# Designing an antibody Fv against a stress-response A/B barrel domain-containing protein

The target was a bacterial stress-response A/B barrel domain-containing protein.

Target sequence (residues named without a prefix): MIRDRHRHHHRRRLHRPVTENNIMIRHIVLFRVIEGTPTERVQEAIDRLEALVDVIPGLHSLKAGIDIGIEGNFNFGLVAELEDRAALEVFSQDPSHMEVAMFILEFRKTTDIAILDLEM

Starting Fv (heavy chain H: and light chain L:, each numbered sequentially): VH: EVQLVQSGAEVKKPGSSVKVSCKASGGSFSYSLISWVRQAPGQGLEWMGVIFPLFGTTNYAQKFQGRVTITADESTSTAYMELSSLRSEDTAVYYCARLFFRFPYGTFIVYWGQGTLVTVSS VL: NFMLTQPHSVSESPGKTVTISCTRSSGKIDDYYVQWYQQRPGSAPTTVIYDNNKRPSGVPDRFSGSIDSSSNSASLTISGLKTEDEADYYCQSSKAIWIPYVFGGGTKLTVL

Modelled complex:
Amino acid sequence: MIRDRHRHHHRRRLHRPVTENNIMIRHIVLFRVIEGTPTERVQEAIDRLEALVDVIPGLHSLKAGIDIGIEGNFNFGLVAELEDRAALEVFSQDPSHMEVAMFILEFRKTTDIAILDLEM
Amino acid sequence: EVQLVQSGAEVKKPGSSVKVSCKASGGSFSYSLISWVRQAPGQGLEWMGVIFPLFGTTNYAQKFQGRVTITADESTSTAYMELSSLRSEDTAVYYCARLFFRFPYGTFIVYWGQGTLVTVSS
Amino acid sequence: NFMLTQPHSVSESPGKTVTISCTRSSGKIDDYYVQWYQQRPGSAPTTVIYDNNKRPSGVPDRFSGSIDSSSNSASLTISGLKTEDEADYYCQSSKAIWIPYVFGGGTKLTVL
Repeated sequence: MIRDRHRHHHRRRLHRPVTENNIMIRHIVLFRVIEGTPTERVQEAIDRLEALVDVIPGLHSLKAGIDIGIEGNFNFGLVAELEDRAALEVFSQDPSHMEVAMFILEFRKTTDIAILDLEM
Repeated sequence: EVQLVQSGAEVKKPGSSVKVSCKASGGSFSYSLISWVRQAPGQGLEWMGVIFPLFGTTNYAQKFQGRVTITADESTSTAYMELSSLRSEDTAVYYCARLFFRFPYGTFIVYWGQGTLVTVSS
Repeated sequence: NFMLTQPHSVSESPGKTVTISCTRSSGKIDDYYVQWYQQRPGSAPTTVIYDNNKRPSGVPDRFSGSIDSSSNSASLTISGLKTEDEADYYCQSSKAIWIPYVFGGGTKLTVL
């Protein structure tokens, strides 16, 4: 899944391609659901989120899942890997992604979301 | 410089229909939701419905189901609200309101149109 | 189905502080964002608070919003009251589906 993008210049390798200019982004989102939300609704959201890999440019992977049920935890979440910062911007405004987000908004707590974007 | 400009006041007879326009400027029209809210004289705000132009999807308050139609024309950045079978109690100021969809968080009303007075009198 | 209940009216003197409550009848106030709108006589509403406690550009910081989970309510607080603050104030929140929107009945603020 993870591309090896590390190429090092040595004295002998100064004629090789220089350092890669794309830094991949790992996008992490955690959600809480409204009490009484059927598990099948959450599973549908997970399936639709993971299917976005097939339609959104620069989205290399997206894995989503339901929390194991420890009290106090978020209830479900995702980890996505995007080609670079520009791909993250495309992802955030993509109509297919927005349609899934609107579906999730029907059952998630709108005030309780955590987002973390990491350079890899 | 987001603005919402509505069509002018109208006087209507009972049983007729009215169509109010709301032209939006600034920002992306397709990615904003346009909500319609009315206010009868001396009364509070009453939500009527909303359109999401990107998908053409609408949602109407139950009270207005069957009488209200909300549409959008992306080429002119204009939303419309048509209310049919008018009654005297439909006399109100009708507002459009632009909601930003703040992905993935939700929506909130950011801007209001100036209002359109619709008077229904016999 | 839920309702948002506001006091019908409040009054206070210039320079003082007023708090307007907004109590949700069913479902948790914490689950969805609350907005507050100001409507001066003869004018369209304007947003003074969004997302529970945030101010749009141009709204003075003497306007603040808060949430009280234990009473299932939201509050709009206006400090340093000015005569131009005399208006109707509406809270707004949503159902489990972010549409439809629900407005409170409104609160008339008189500044005497």

All structures and binding outcomes described here were predicted by computation, and none was measured in an assay.

## H:Y105W/L:D31G

H:Y105W/L:D31G was predicted to bind far more loosely than the starting design, the initial running best. H:Y105 in CDR-H3 had rested against I115, while L:D31 in CDR-L1 had formed a salt bridge with K109 and backbone hydrogen bonds with T110. The variant could not be placed reliably on the target. Glycine removed the charge and may have loosened the loop, but the bulkier tryptophan could also have contributed.

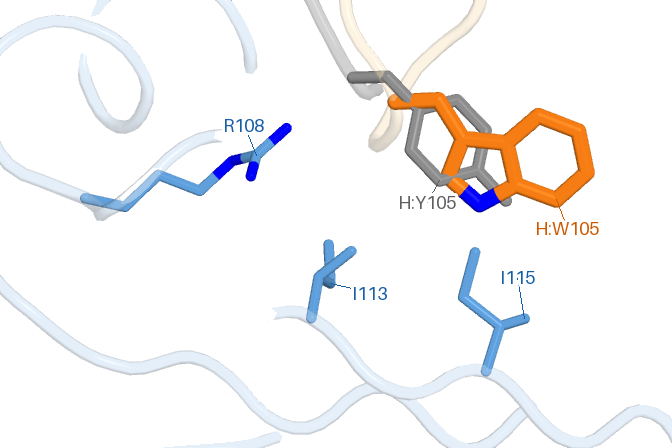
H:Y105W, with the old side chain in gray, the new one in orange and target residues R108, I113 and I115 in blue. Throughout, dashed lines are the polar contacts of just the one model drawn; a bond that most other predictions lack is treated as absent in the text.

## L:D30Y

In terms of modelled binding, L:D30Y made the Fv far inferior to the running best. This CDR-L1 aspartate had made a backbone hydrogen bond with T111, and no dependable binding mode remained after the change. A backbone contact does not readily explain so large a loss, although the aromatic ring may have disturbed the loop.

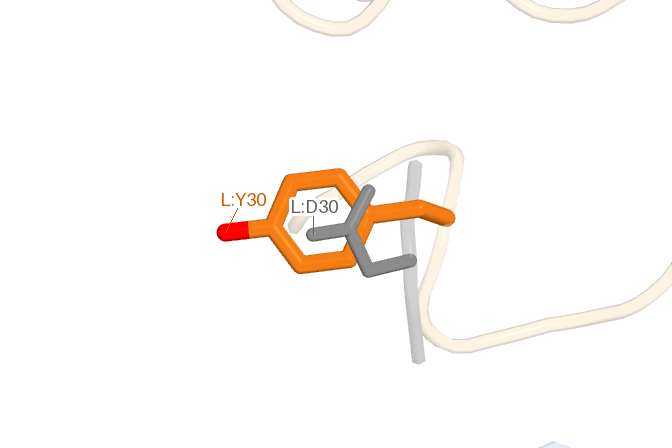
L:D30Y, with no target residue near enough to be drawn.

## H:P104D/L:I97H

For H:P104D/L:I97H, the prediction was no appreciable difference from the running best. In CDR-H3, the aspartate kept the proline's backbone hydrogen bond to R108 and its contact with I115, and also reached I113. In CDR-L3, the histidine met E106, whereas the isoleucine had lacked a steady partner. These added contacts brought no evident net benefit, and neither change was kept.

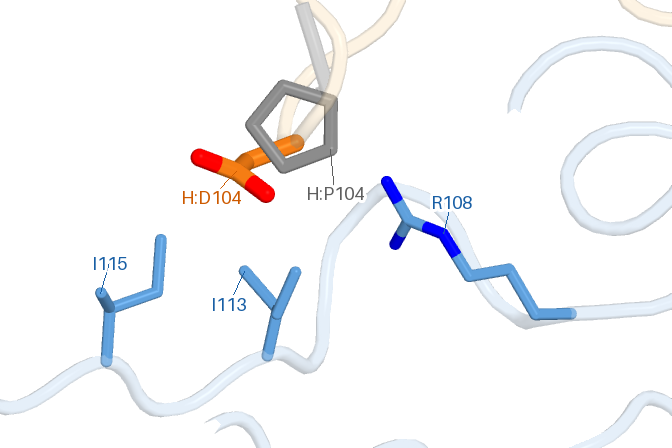
H:P104D with target residues R108, I113 and I115.

## H:Y31W

H:Y31W gave what was expected to be a much poorer binder than the running best. The CDR-H1 tyrosine had lain against M98 and hydrogen-bonded to the backbone of Q93, in a helical part of the target. With tryptophan, the placement of the Fv became uncertain. The larger ring, which lacks a hydroxyl, presumably could not fill both roles.

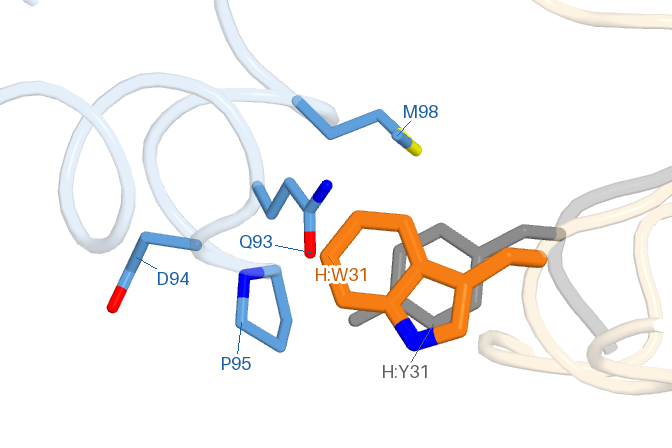
H:Y31W with target residues Q93, D94, P95 and M98.

## L:Y33S/L:A96S

Computed binding of L:Y33S/L:A96S showed a gain over the running best, and both changes were carried forward. L:Y33 in CDR-L1 had leaned on T110 and T111, whereas the serine made a backbone hydrogen bond with T110. L:A96 in CDR-L3 had only grazed L105 and E106, and its replacement had no persistent contact.

The heavy chain adjusted too: H:P104 reached S92 and H97, and H:Y105 reached V29, while H:F55 lost M102 and H:F103 lost H97 and A101. Removing the tyrosine ring may have let the Fv settle differently, but neither serine was tested alone.

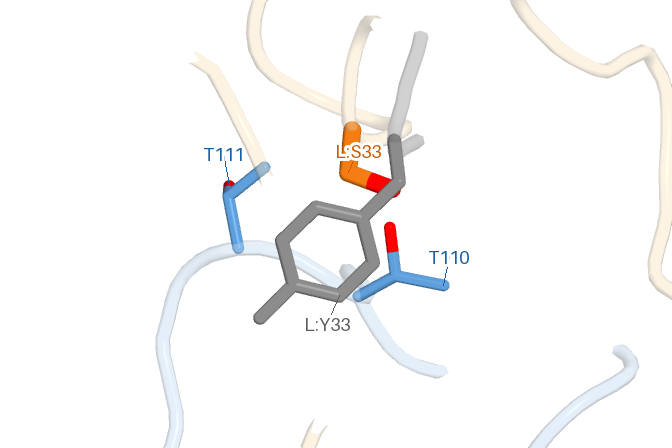
L:Y33S with target residues T110 and T111.

## H:L33D/L:D31R

H:L33D/L:D31R was predicted to bind far more weakly than the running best. L:D31 had touched I34, paired with K109 and shared a backbone hydrogen bond with T110, while H:L33 in CDR-H1 had made no steady target contact. No reliable complex emerged for the variant. Arginine probably set a like charge beside K109, consistent with the earlier loss involving glycine, although the new heavy-chain aspartate may also have been disruptive.

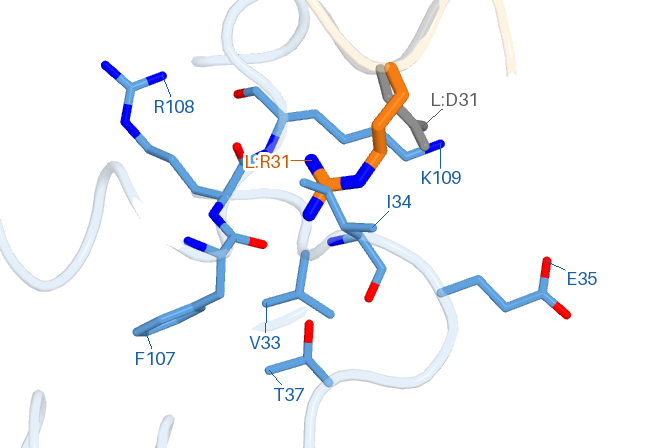
L:D31R, overlaid on the earlier design's pose, with target residues including I34, E35, R108 and K109.

## H:F103W

In terms of predicted binding, H:F103W made the Fv superior to the running best, and it was retained. The CDR-H3 phenylalanine had by then only brushed S92. Tryptophan hydrogen-bonded to H27 on a strand and nestled against F31, L78, F91, S92, H97, M98 and A101. The indole apparently filled a largely nonpolar space between helix and sheet while offering a hydrogen-bond donor that phenylalanine lacks.

Nearby, H:F101 gained A101 and H:F52 lost M98. H:P104 exchanged S92 and H97 for V29 and a backbone hydrogen bond to R108.

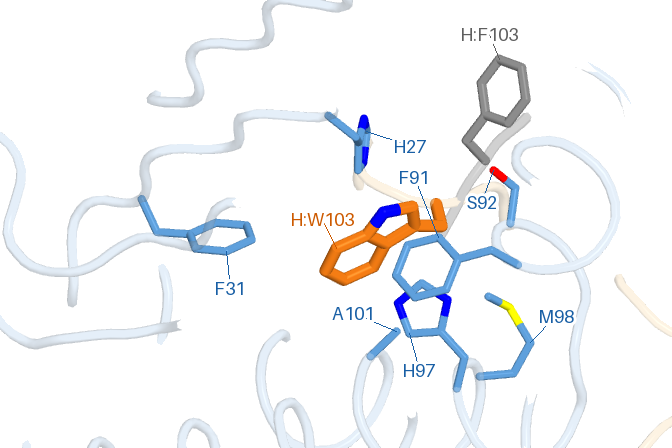
H:F103W with target residues H27, F31, F91, S92, H97, M98 and A101.

## L:D31A/L:N52I

For L:D31A/L:N52I, the prediction was far worse binding than the running best. L:D31 had still engaged I34, K109 and T110, whereas L:N52 in CDR-L2 had scarcely reached T111. The variant had no well-defined position on the target. Glycine, arginine and alanine at L:31 had now each accompanied a large loss, suggesting that the K109 salt bridge mattered, although each came with another change.

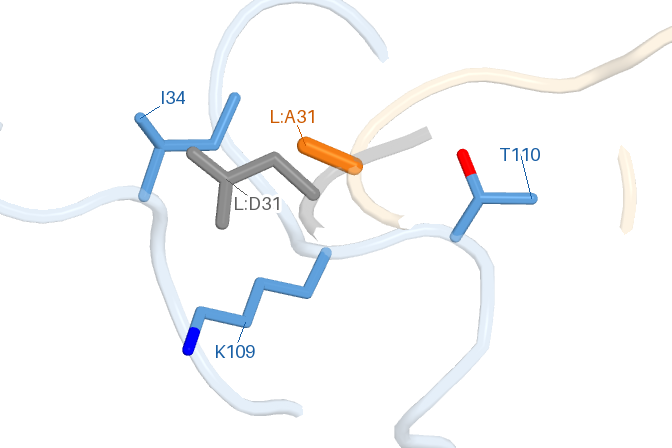
L:D31A with target residues I34, K109 and T110.

## H:P104R/L:I97S

H:P104R/L:I97S gave what was expected to be a better binder, and it became the running best. Arginine preserved the backbone hydrogen bond to R108 and the contact with I115, but gave up V29 and I113. L:I97 had lain against M102 and L105. The serine touched L105 and T110 and hydrogen-bonded to T110 and the backbones of L105 and R108, so a small polar group plausibly suited this junction of helix and loop.

Elsewhere, H:F55 regained M102 and H:W103 settled against H27 and V29, while H:Y31 lost Q93 and H:L54 lost M98. This design alone could not apportion the gain between the changes.

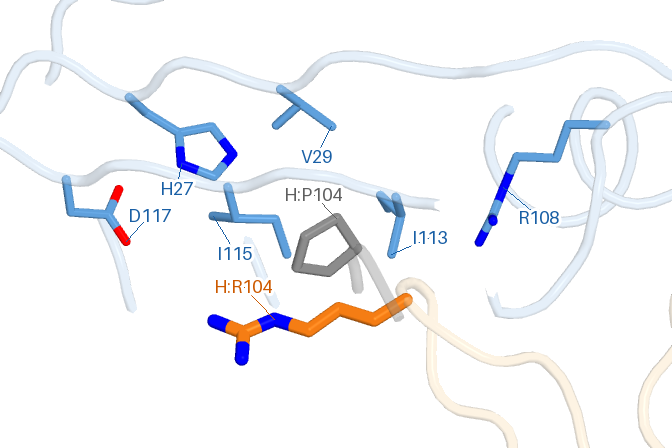
H:P104R with target residues H27, V29, R108, I113, I115 and D117.

## H:Y31R

Computed binding of H:Y31R showed a loss relative to the running best. Arginine hydrogen-bonded to the Q93 backbone but gave up the tyrosine's contact with M98. In the light chain, L:S97 took over the E106 contact from L:S96 and lost hydrogen bonds to T110 and the L105 backbone. A polar link to Q93 seemingly could not replace a well-fitted ring against the methionine.

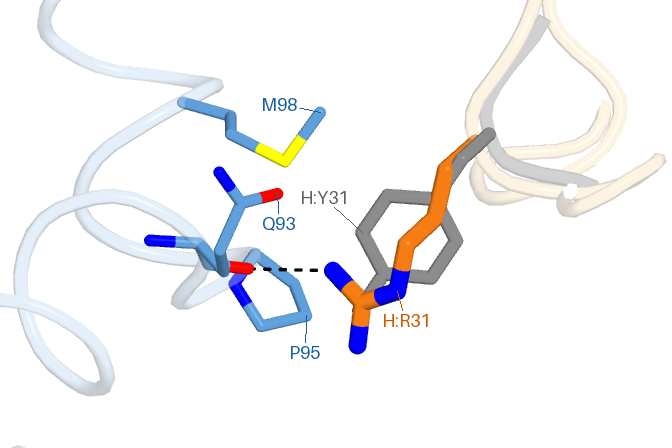
H:Y31R with target residues Q93, P95 and M98.

## H:Y31W/L:W98S

H:Y31W/L:W98S was predicted to bind much more loosely than the running best. H:W31 kept the contact with M98 and added Q93, without a hydrogen bond. In CDR-L3, L:W98 had covered M102, whereas the serine found no stable partner, and neighbouring L:S97 lost hydrogen bonds to T110 and the L105 backbone. Uncovering M102 was a plausible cost, but H:Y31W alone had already been damaging in the starting design.

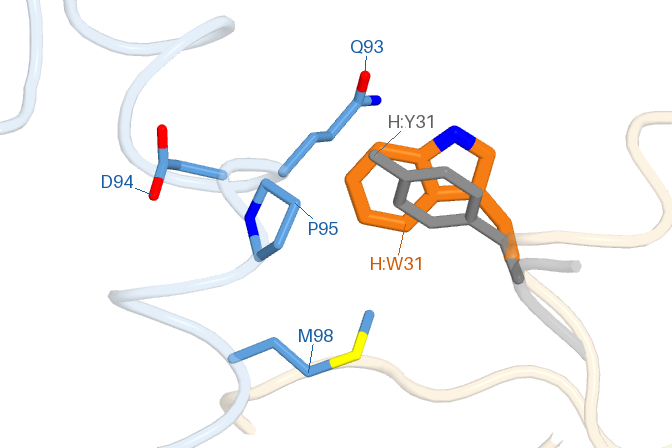
H:Y31W with target residues Q93, D94, P95 and M98.

## L:Y32E

In terms of modelled binding, L:Y32E made the Fv inferior to the running best. The CDR-L1 tyrosine had rested on I34 in a target loop. Glutamate instead hydrogen-bonded to T110, and L:S97 lost its backbone-to-backbone bond with L105. The new bond probably did not repay the lost nonpolar contact and the cost of partly desolvating a carboxylate.

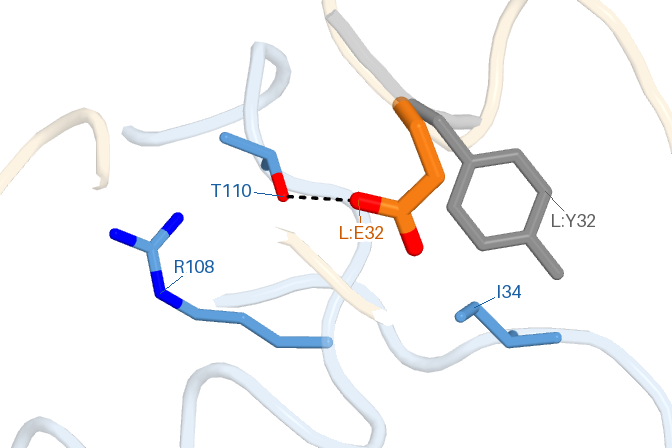
L:Y32E with target residues I34, R108 and T110.

## H:R104P

For H:R104P, the prediction was far worse binding than the running best. The restored proline kept the R108 backbone bond and the I115 contact and added V29 and F31, but the Fv shifted on the target. H:F55 lost M98 and M102, H:Y31 moved from M98 to P95, and H:L33 and H:F52 came against M98.

This reversion showed that arginine was favored over proline once L:S97 was present, perhaps by sustaining the overall orientation. The local contacts did not explain why, and the neutral result with H:P104D/L:I97H left any role for charge uncertain.

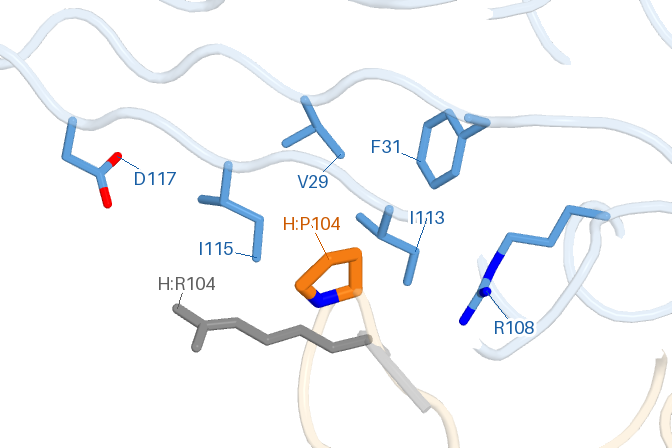
H:R104P with target residues V29, F31, R108, I113, I115 and D117.

## H:T57K

Computed binding of H:T57K showed a gain over the running best, and the change was kept. The CDR-H2 threonine had made no lasting target contact, whereas lysine formed a salt bridge with E99 on the helix. H:Y31 recovered its hydrogen bond to the Q93 backbone, although L:S96 lost E106 and L:S97 lost its hydrogen bonds with L105. The long, positive side chain probably helped by reaching a charge at the edge of the interface.

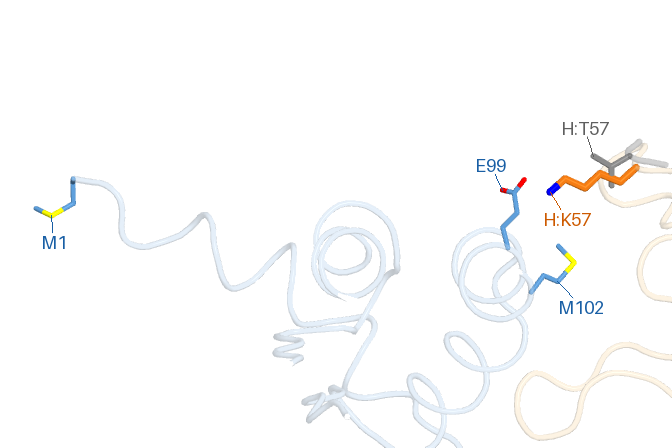
H:T57K with target residues M1, E99 and M102.

## The final design

The best design overall carried H:T57K/H:F103W/H:P104R/L:Y33S/L:A96S/L:I97S. It was predicted to bind far better than the starting Fv, and its interface was modelled with confidence.

Final sequence: VH: EVQLVQSGAEVKKPGSSVKVSCKASGGSFSYSLISWVRQAPGQGLEWMGVIFPLFGKTNYAQKFQGRVTITADESTSTAYMELSSLRSEDTAVYYCARLFFRWRYGTFIVYWGQGTLVTVSS VL: NFMLTQPHSVSESPGKTVTISCTRSSGKIDDYSVQWYQQRPGSAPTTVIYDNNKRPSGVPDRFSGSIDSSSNSASLTISGLKTEDEADYYCQSSKSSWIPYVFGGGTKLTVL

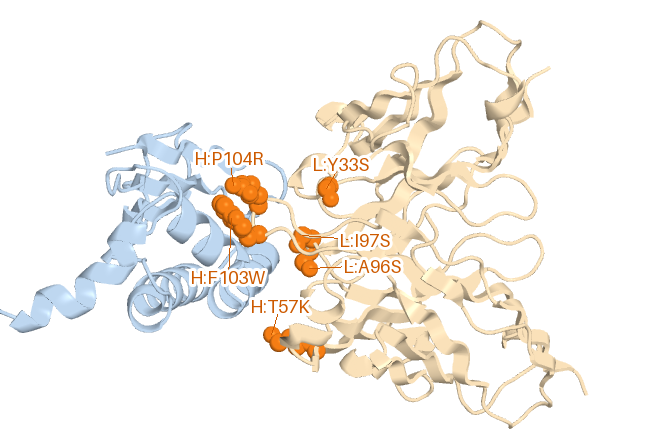
The whole final complex, with the target in pale blue, the binder in pale orange and side chains that differ from the start as orange spheres.

## What the predictions favored

The predictions favored aromatic side chains over the target's helical surface around M98 and M102, supplied by H:Y31, H:F52, H:F55, H:F101 and L:W98, with lysine at H:57 pairing with E99. Between helix and sheet, they preferred tryptophan at H:103, which finally contacted H27, V29, S92, H97 and I115. Arginine was favored at H:104, beside R108 and I115, in combination with a small serine at L:97 against L105.

Along the target's loops, the preferred pattern was aspartate at L:31 facing K109 and tyrosine at L:32 against I34, with L:K28 pairing with E35. Serines at L:33 and L:96 were favored as a pair.

The predictions argued against tryptophan or arginine at H:31, tyrosine at L:30, glutamate at L:32 and a return to proline at H:104. Replacing L:D31 or L:W98 also appeared unfavorable, although that evidence came only from paired changes.